Q: What are the molecules, and how does the starting design sit?

A: The target is a helix-turn-helix domain-containing protein from the Burkholderia cepacia complex: MVFLAHPEWPLRESVRHLKKTMRLTSAEMAKLAGVSTKTIQDIEQGRSDGTVQTMNRIFGMLGLKLGVVRQNG

The starting binder is a nanobody: QVQLVESGGGLVQPGRSLRLSCAASGYTFSFNLMAWYRQAPGKQRELVASIIYLGNTAYADSVKGRFTISRDNGKNTVYLQMNSLKPEDTAVYYCNVGLGLYWGQGTQVTVSS

Numbering runs sequentially along each chain. All structures and binding outcomes here are computed, and none has been measured.

The binder's CDR2 residues S50, I52, N56 and A58 gather around target L32. In CDR1, L33 meets target M22 and M61, and N32 meets L62, as does L99 of CDR3. Framework residues Y37, R45 and L47 line the target's M22 to L24 stretch.

Q: Is the G98V variant predicted to be the better binder here?

A: Yes, predicted better. This CDR3 glycine makes no steady contact, whereas valine rests against target L62, probably burying more hydrophobic surface. G98V enters the working design, the best so far, on which each step builds.

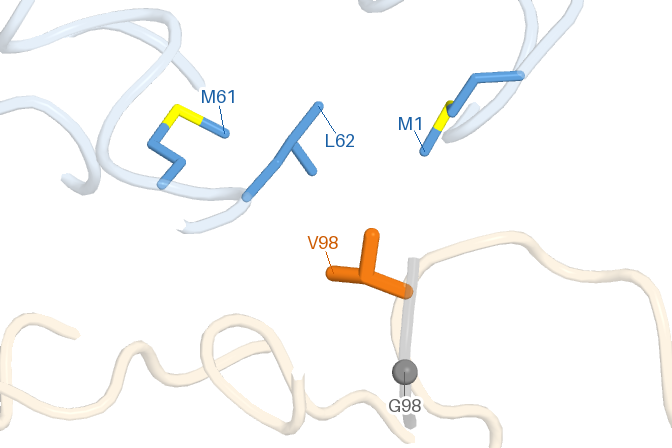
G98V near target M1, M61 and L62, with the old side chain gray, the new one orange and target residues blue. Here and below, any dashes link polar atoms that lie close in one sampled model; the discussion ignores those that don't recur across predictions.

Q: Gain, loss or no change from I52T/A58V/V98G/L101E?

A: A large predicted loss, with no reliable binding pose. The binder's I52, A58 and V98 normally touch target L32, E28 and L62 respectively. All change together, so none can be singled out.

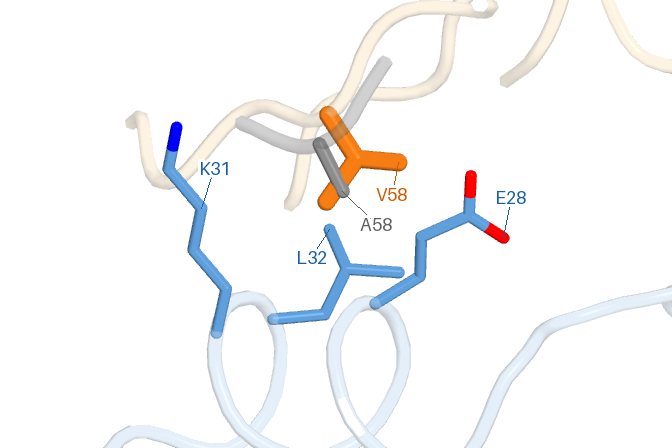
A58V beside target E28, K31 and L32.

Q: In what direction, if any, would I52T alone move binding?

A: Sharply downward in the prediction, again without a dependable pose. Isoleucine lies against target L32 and M61. Threonine is smaller and more polar, which may weaken that packing in this particular CDR2 setting.

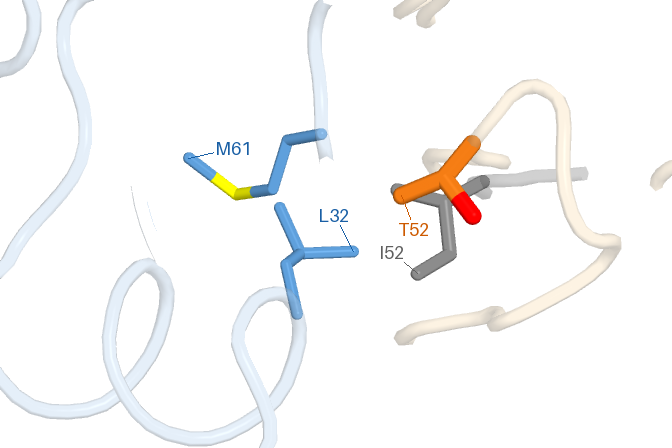
I52T beside target L32 and M61.

Q: Give me a call on L33Y/I51Y/N56V/V98M: keep, cut, or indifferent?

A: Cut; predicted binding worsens greatly, and the placement is uncertain. Tyrosine may crowd the binder's L33 site among target M22, M61 and L62, and valine cannot supply N56's side-chain hydrogen bonding. Neither explanation is isolated.

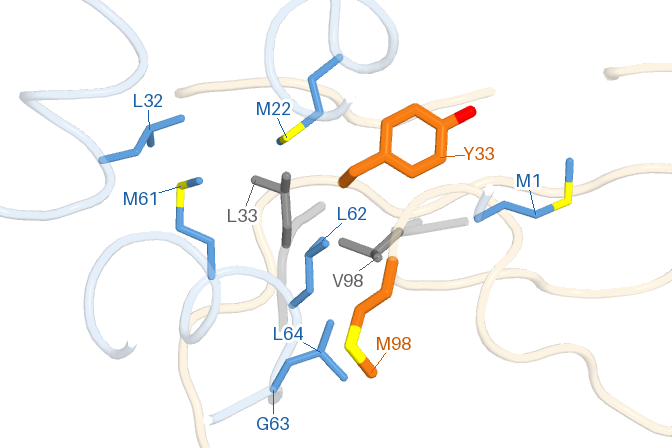
L33Y and V98M near target M22, M61 and L62.

Q: Is T57W predicted to bind better?

A: No, predicted far worse. Either side chain at this CDR2 position only grazes target K31 and L32. Elsewhere, binder N32 gains a hydrogen bond to the target's G60 backbone while L47 leaves target L24, suggesting that the bulky ring shifts the binder.

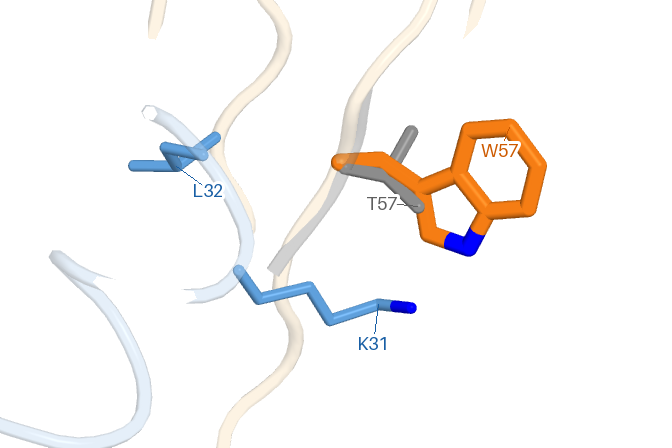
T57W beside target K31 and L32.

Q: Gain, loss or no change from V98R?

A: A large computed loss, with no trustworthy pose. Valine sits against target L62, a nonpolar spot that probably suits a long, charged arginine poorly.

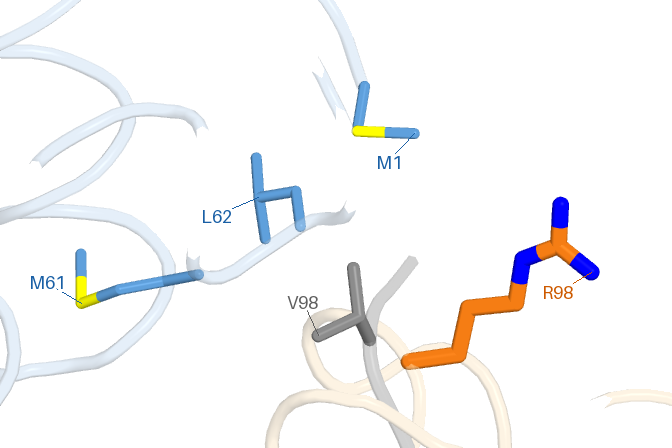
V98R near target M1, M61 and L62.

Q: Which way would L101E alone move binding?

A: Upward, as modelled. This CDR3 leucine has no lasting contact, while glutamate hydrogen-bonds to the backbone of target M1, plausibly adding an anchor. L101E joins the working design, despite belonging to an earlier losing combination.

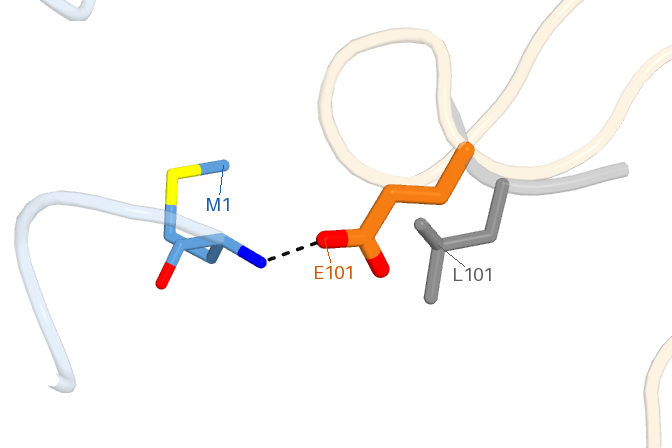
L101E beside target M1.

Q: Keep, cut, or indifferent on L33F/S50R/N56Q/L99S?

A: Cut; expected binding falls steeply, and no pose is convincing. The binder's L33, S50 and N56 all grow, the latter two against target L32, while L99 gives up a hydrophobic side chain touching M1 and L62. Crowding or lost packing could be responsible.

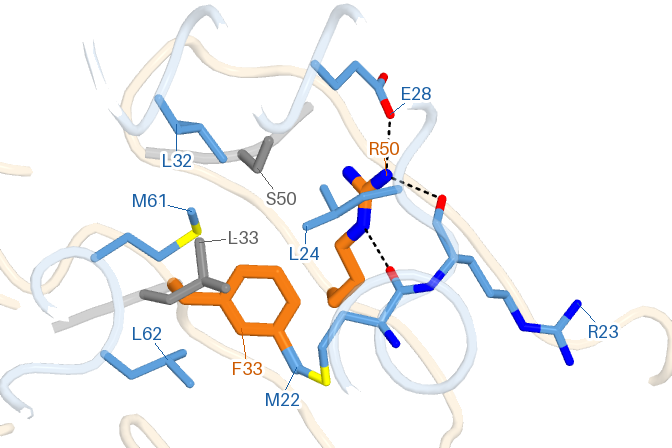
L33F and S50R near target M22, L24, L32 and M61.

Q: Is S30L/I52T/Y53S/T57S predicted to be the better binder?

A: Yes, predicted better, and the whole set is carried forward. Binder positions 30 and 53 make no steady contact before or after. T52 keeps isoleucine's contacts with target L32 and M61, and position 57 goes from a light touch to a backbone hydrogen bond with target K31. Since I52T alone fares badly, its effect appears to depend on the surrounding sequence. No single replacement can take the credit.

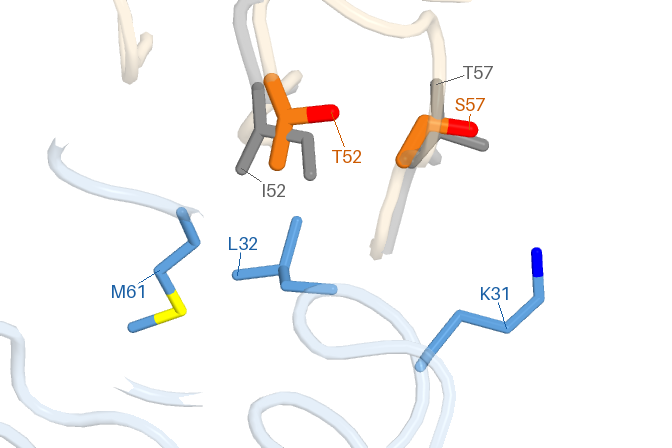
I52T and T57S beside target K31, L32 and M61.

Q: Gain, loss or no change from A58L?

A: A large predicted loss. Alanine fits against target E28, K31 and L32. Leucine keeps E28 and L32, but binder L33 and S50 lose target L32, and L47 loses L24. The larger side chain seems to wedge the surfaces apart.

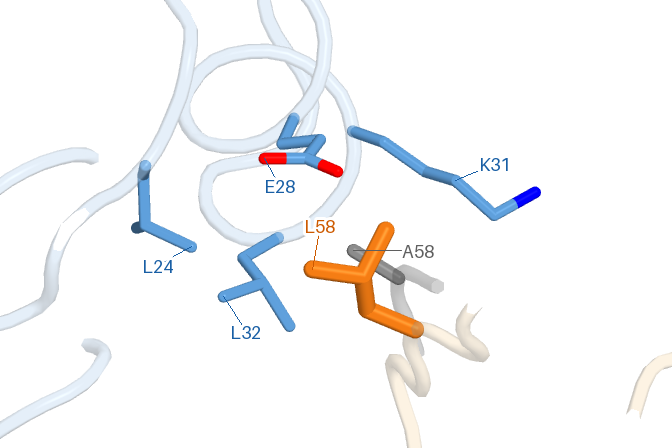
A58L among target L24, E28, K31 and L32.

Q: In what direction would A58K move binding?

A: Far downward in the model, with no settled pose. Lysine might in principle pair with target E28, but it also approaches positively charged K31, and the space probably favors something as small as alanine.

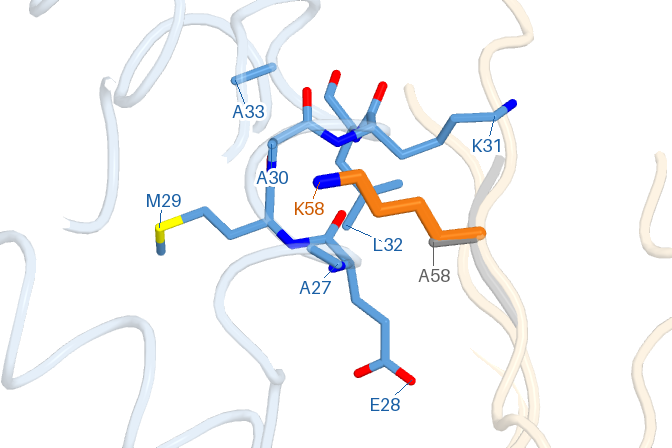
A58K, laid onto the earlier design's pose, near target E28, K31 and L32.

Q: What is the call on N32H/S50F/Y59K/V98Q?

A: Cut; predicted binding is much weaker and the pose is unresolved. Phenylalanine adds bulk against target L32, and glutamine puts a polar group where binder V98 now meets target M1, M22 and L62. Either could hurt, as could the accompanying replacements.

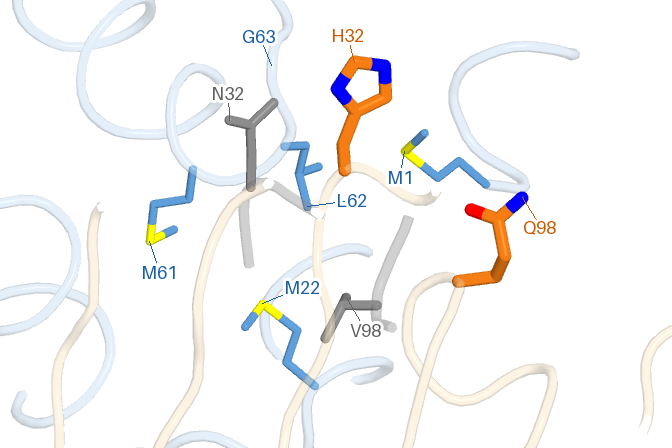
N32H and V98Q near target M1, M22, L62 and G63.

Q: Is S50T predicted to bind better?

A: No, predicted far worse. Threonine still touches target L32, but binder L33 loses that contact and S57 loses its hydrogen bond to target K31. Even an extra methyl group appears to disturb the fit.

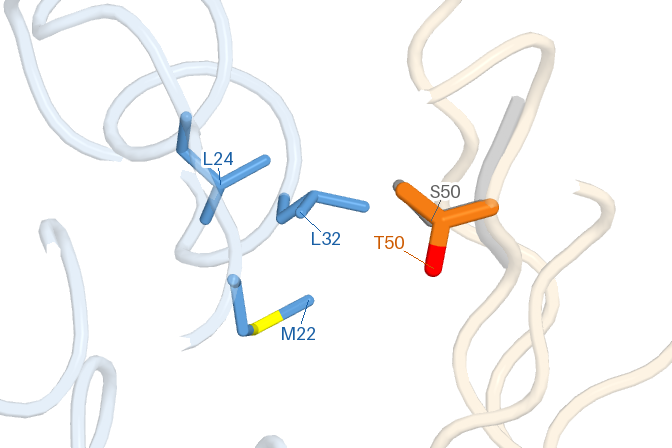
S50T near target M22, L24 and L32.

Q: Gain, loss or no change from N56Q?

A: A large loss is expected. Asparagine both rests on target L32 and hydrogen-bonds to its backbone. The longer glutamine bonds to the K31 backbone instead and gives up that packing. Binder L99 picks up target L64, apparently without compensating.

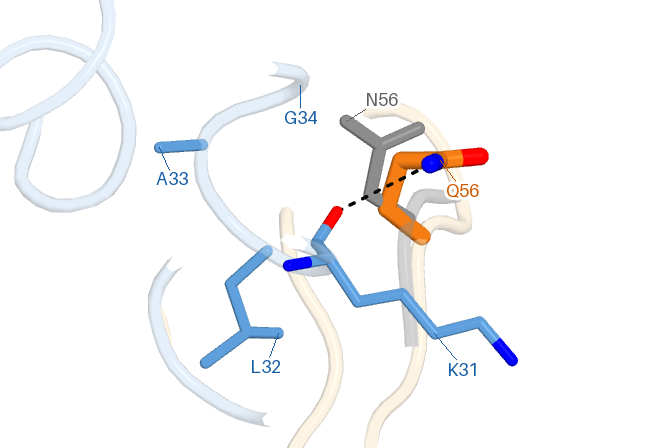
N56Q beside target K31, L32, A33 and G34.

Q: Which way would S57T/A58Y/V98N/G100N move binding?

A: Steeply downward by prediction, without a credible pose. Tyrosine at binder position 58 fits the pattern of larger residues faring badly there, and asparagine makes the hydrophobic contact at 98 polar. Their shares cannot be separated.

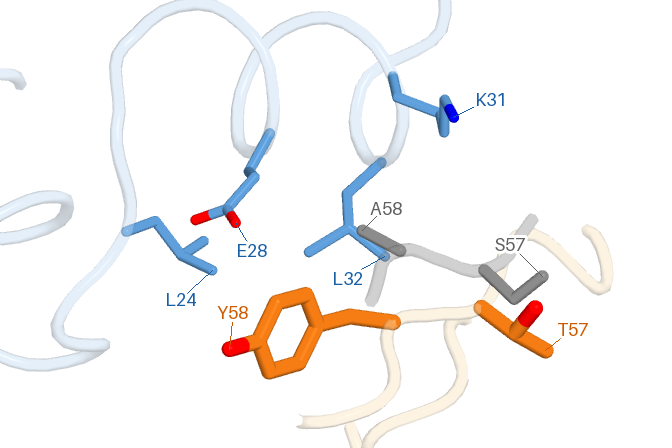
A58Y and S57T near target E28, K31 and L32.

Q: Keep, cut, or indifferent on N56D/S57T/L99V/E101D?

A: Cut; computed binding drops greatly, and the placement is unclear. The replacements look conservative, but aspartate lacks the amide donor that binder N56 can offer the target's L32 backbone, and D101 may fall short of target M1. Both are inferences from a combined change.

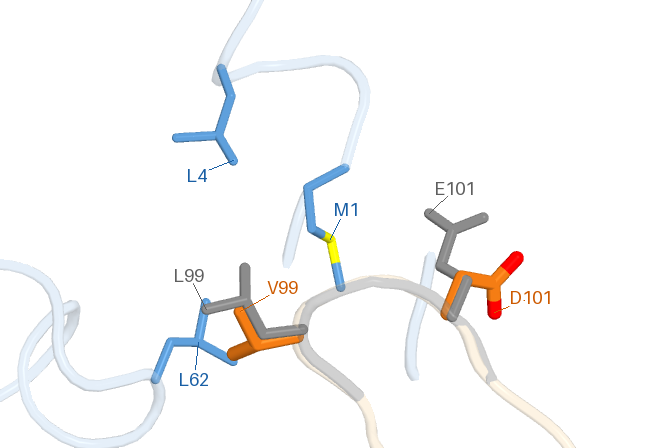
L99V and E101D, laid onto the earlier design's pose, near target M1, L4 and L62.

Q: Is V98T predicted to be the better binder?

A: No, predicted worse. Threonine retains target M22 and L62 but loses M1, and binder S57's bond to target K31 disappears. With the shape nearly unchanged, the result suggests a preference for a nonpolar side chain.

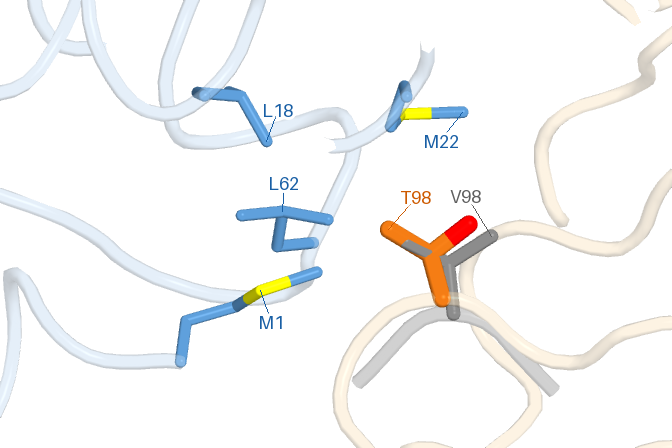
V98T among target M1, L18, M22 and L62.

Q: Gain, loss or no change from Y59I?

A: A predicted gain, so it is retained. Both residues merely brush target E28. Binder Y37 gains packing against target M22, while S57 loses its bond to K31. The effect may be indirect, and the contacts do not clearly explain it.

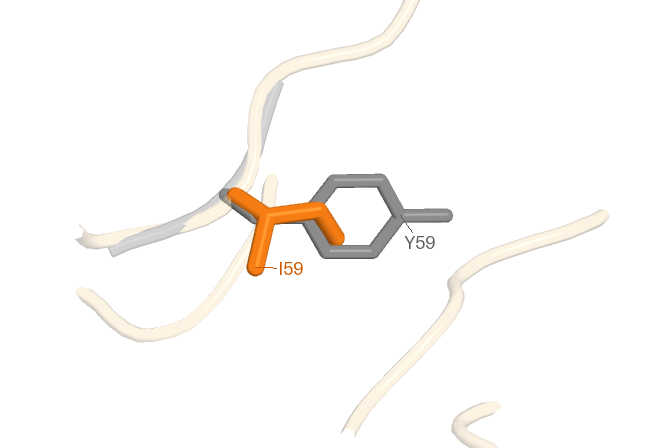
Y59I, with no target residue close enough to be drawn.

Q: Which design comes out best overall?

A: The one carrying S30L/I52T/Y53S/T57S/Y59I/G98V/L101E: QVQLVESGGGLVQPGRSLRLSCAASGYTFLFNLMAWYRQAPGKQRELVASITSLGNSAIADSVKGRFTISRDNGKNTVYLQMNSLKPEDTAVYYCNVVLGEYWGQGTQVTVSS

It is predicted to bind far better than the start, with a confidently modelled interface.

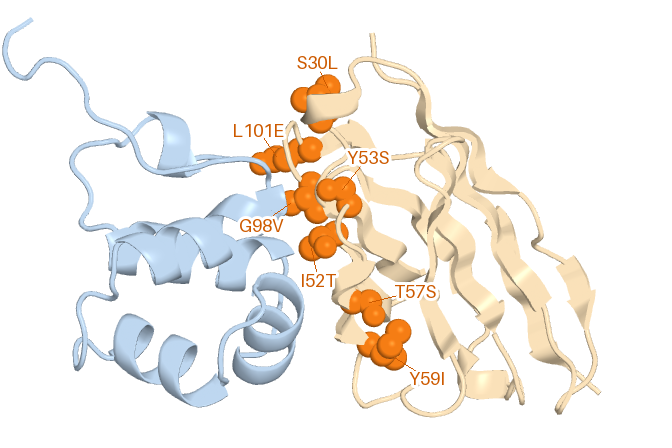
The final complex, with the target pale blue, the binder pale orange and side chains that differ from the start as orange spheres.

Q: What does this target want from a binder?

A: The predictions favor a close fit around target L32: small residues at binder positions 50 and 58, serine and alanine here, and asparagine at 56 to reach the backbone. Position 52 packs on target L32 and M61, with threonine tolerated only alongside other replacements.

The hydrophobic patch of target M22, M61 and L62 is covered by binder L33 and a compact, nonpolar V98, with N32 at its edge. Binder E101 adds a hydrogen bond to the target's M1 backbone, while framework Y37, R45 and L47 hold target M22 to L24.

The predictions argue against extra bulk at binder positions 50, 57 and 58, a longer side chain at 56, and polar or charged residues at 98.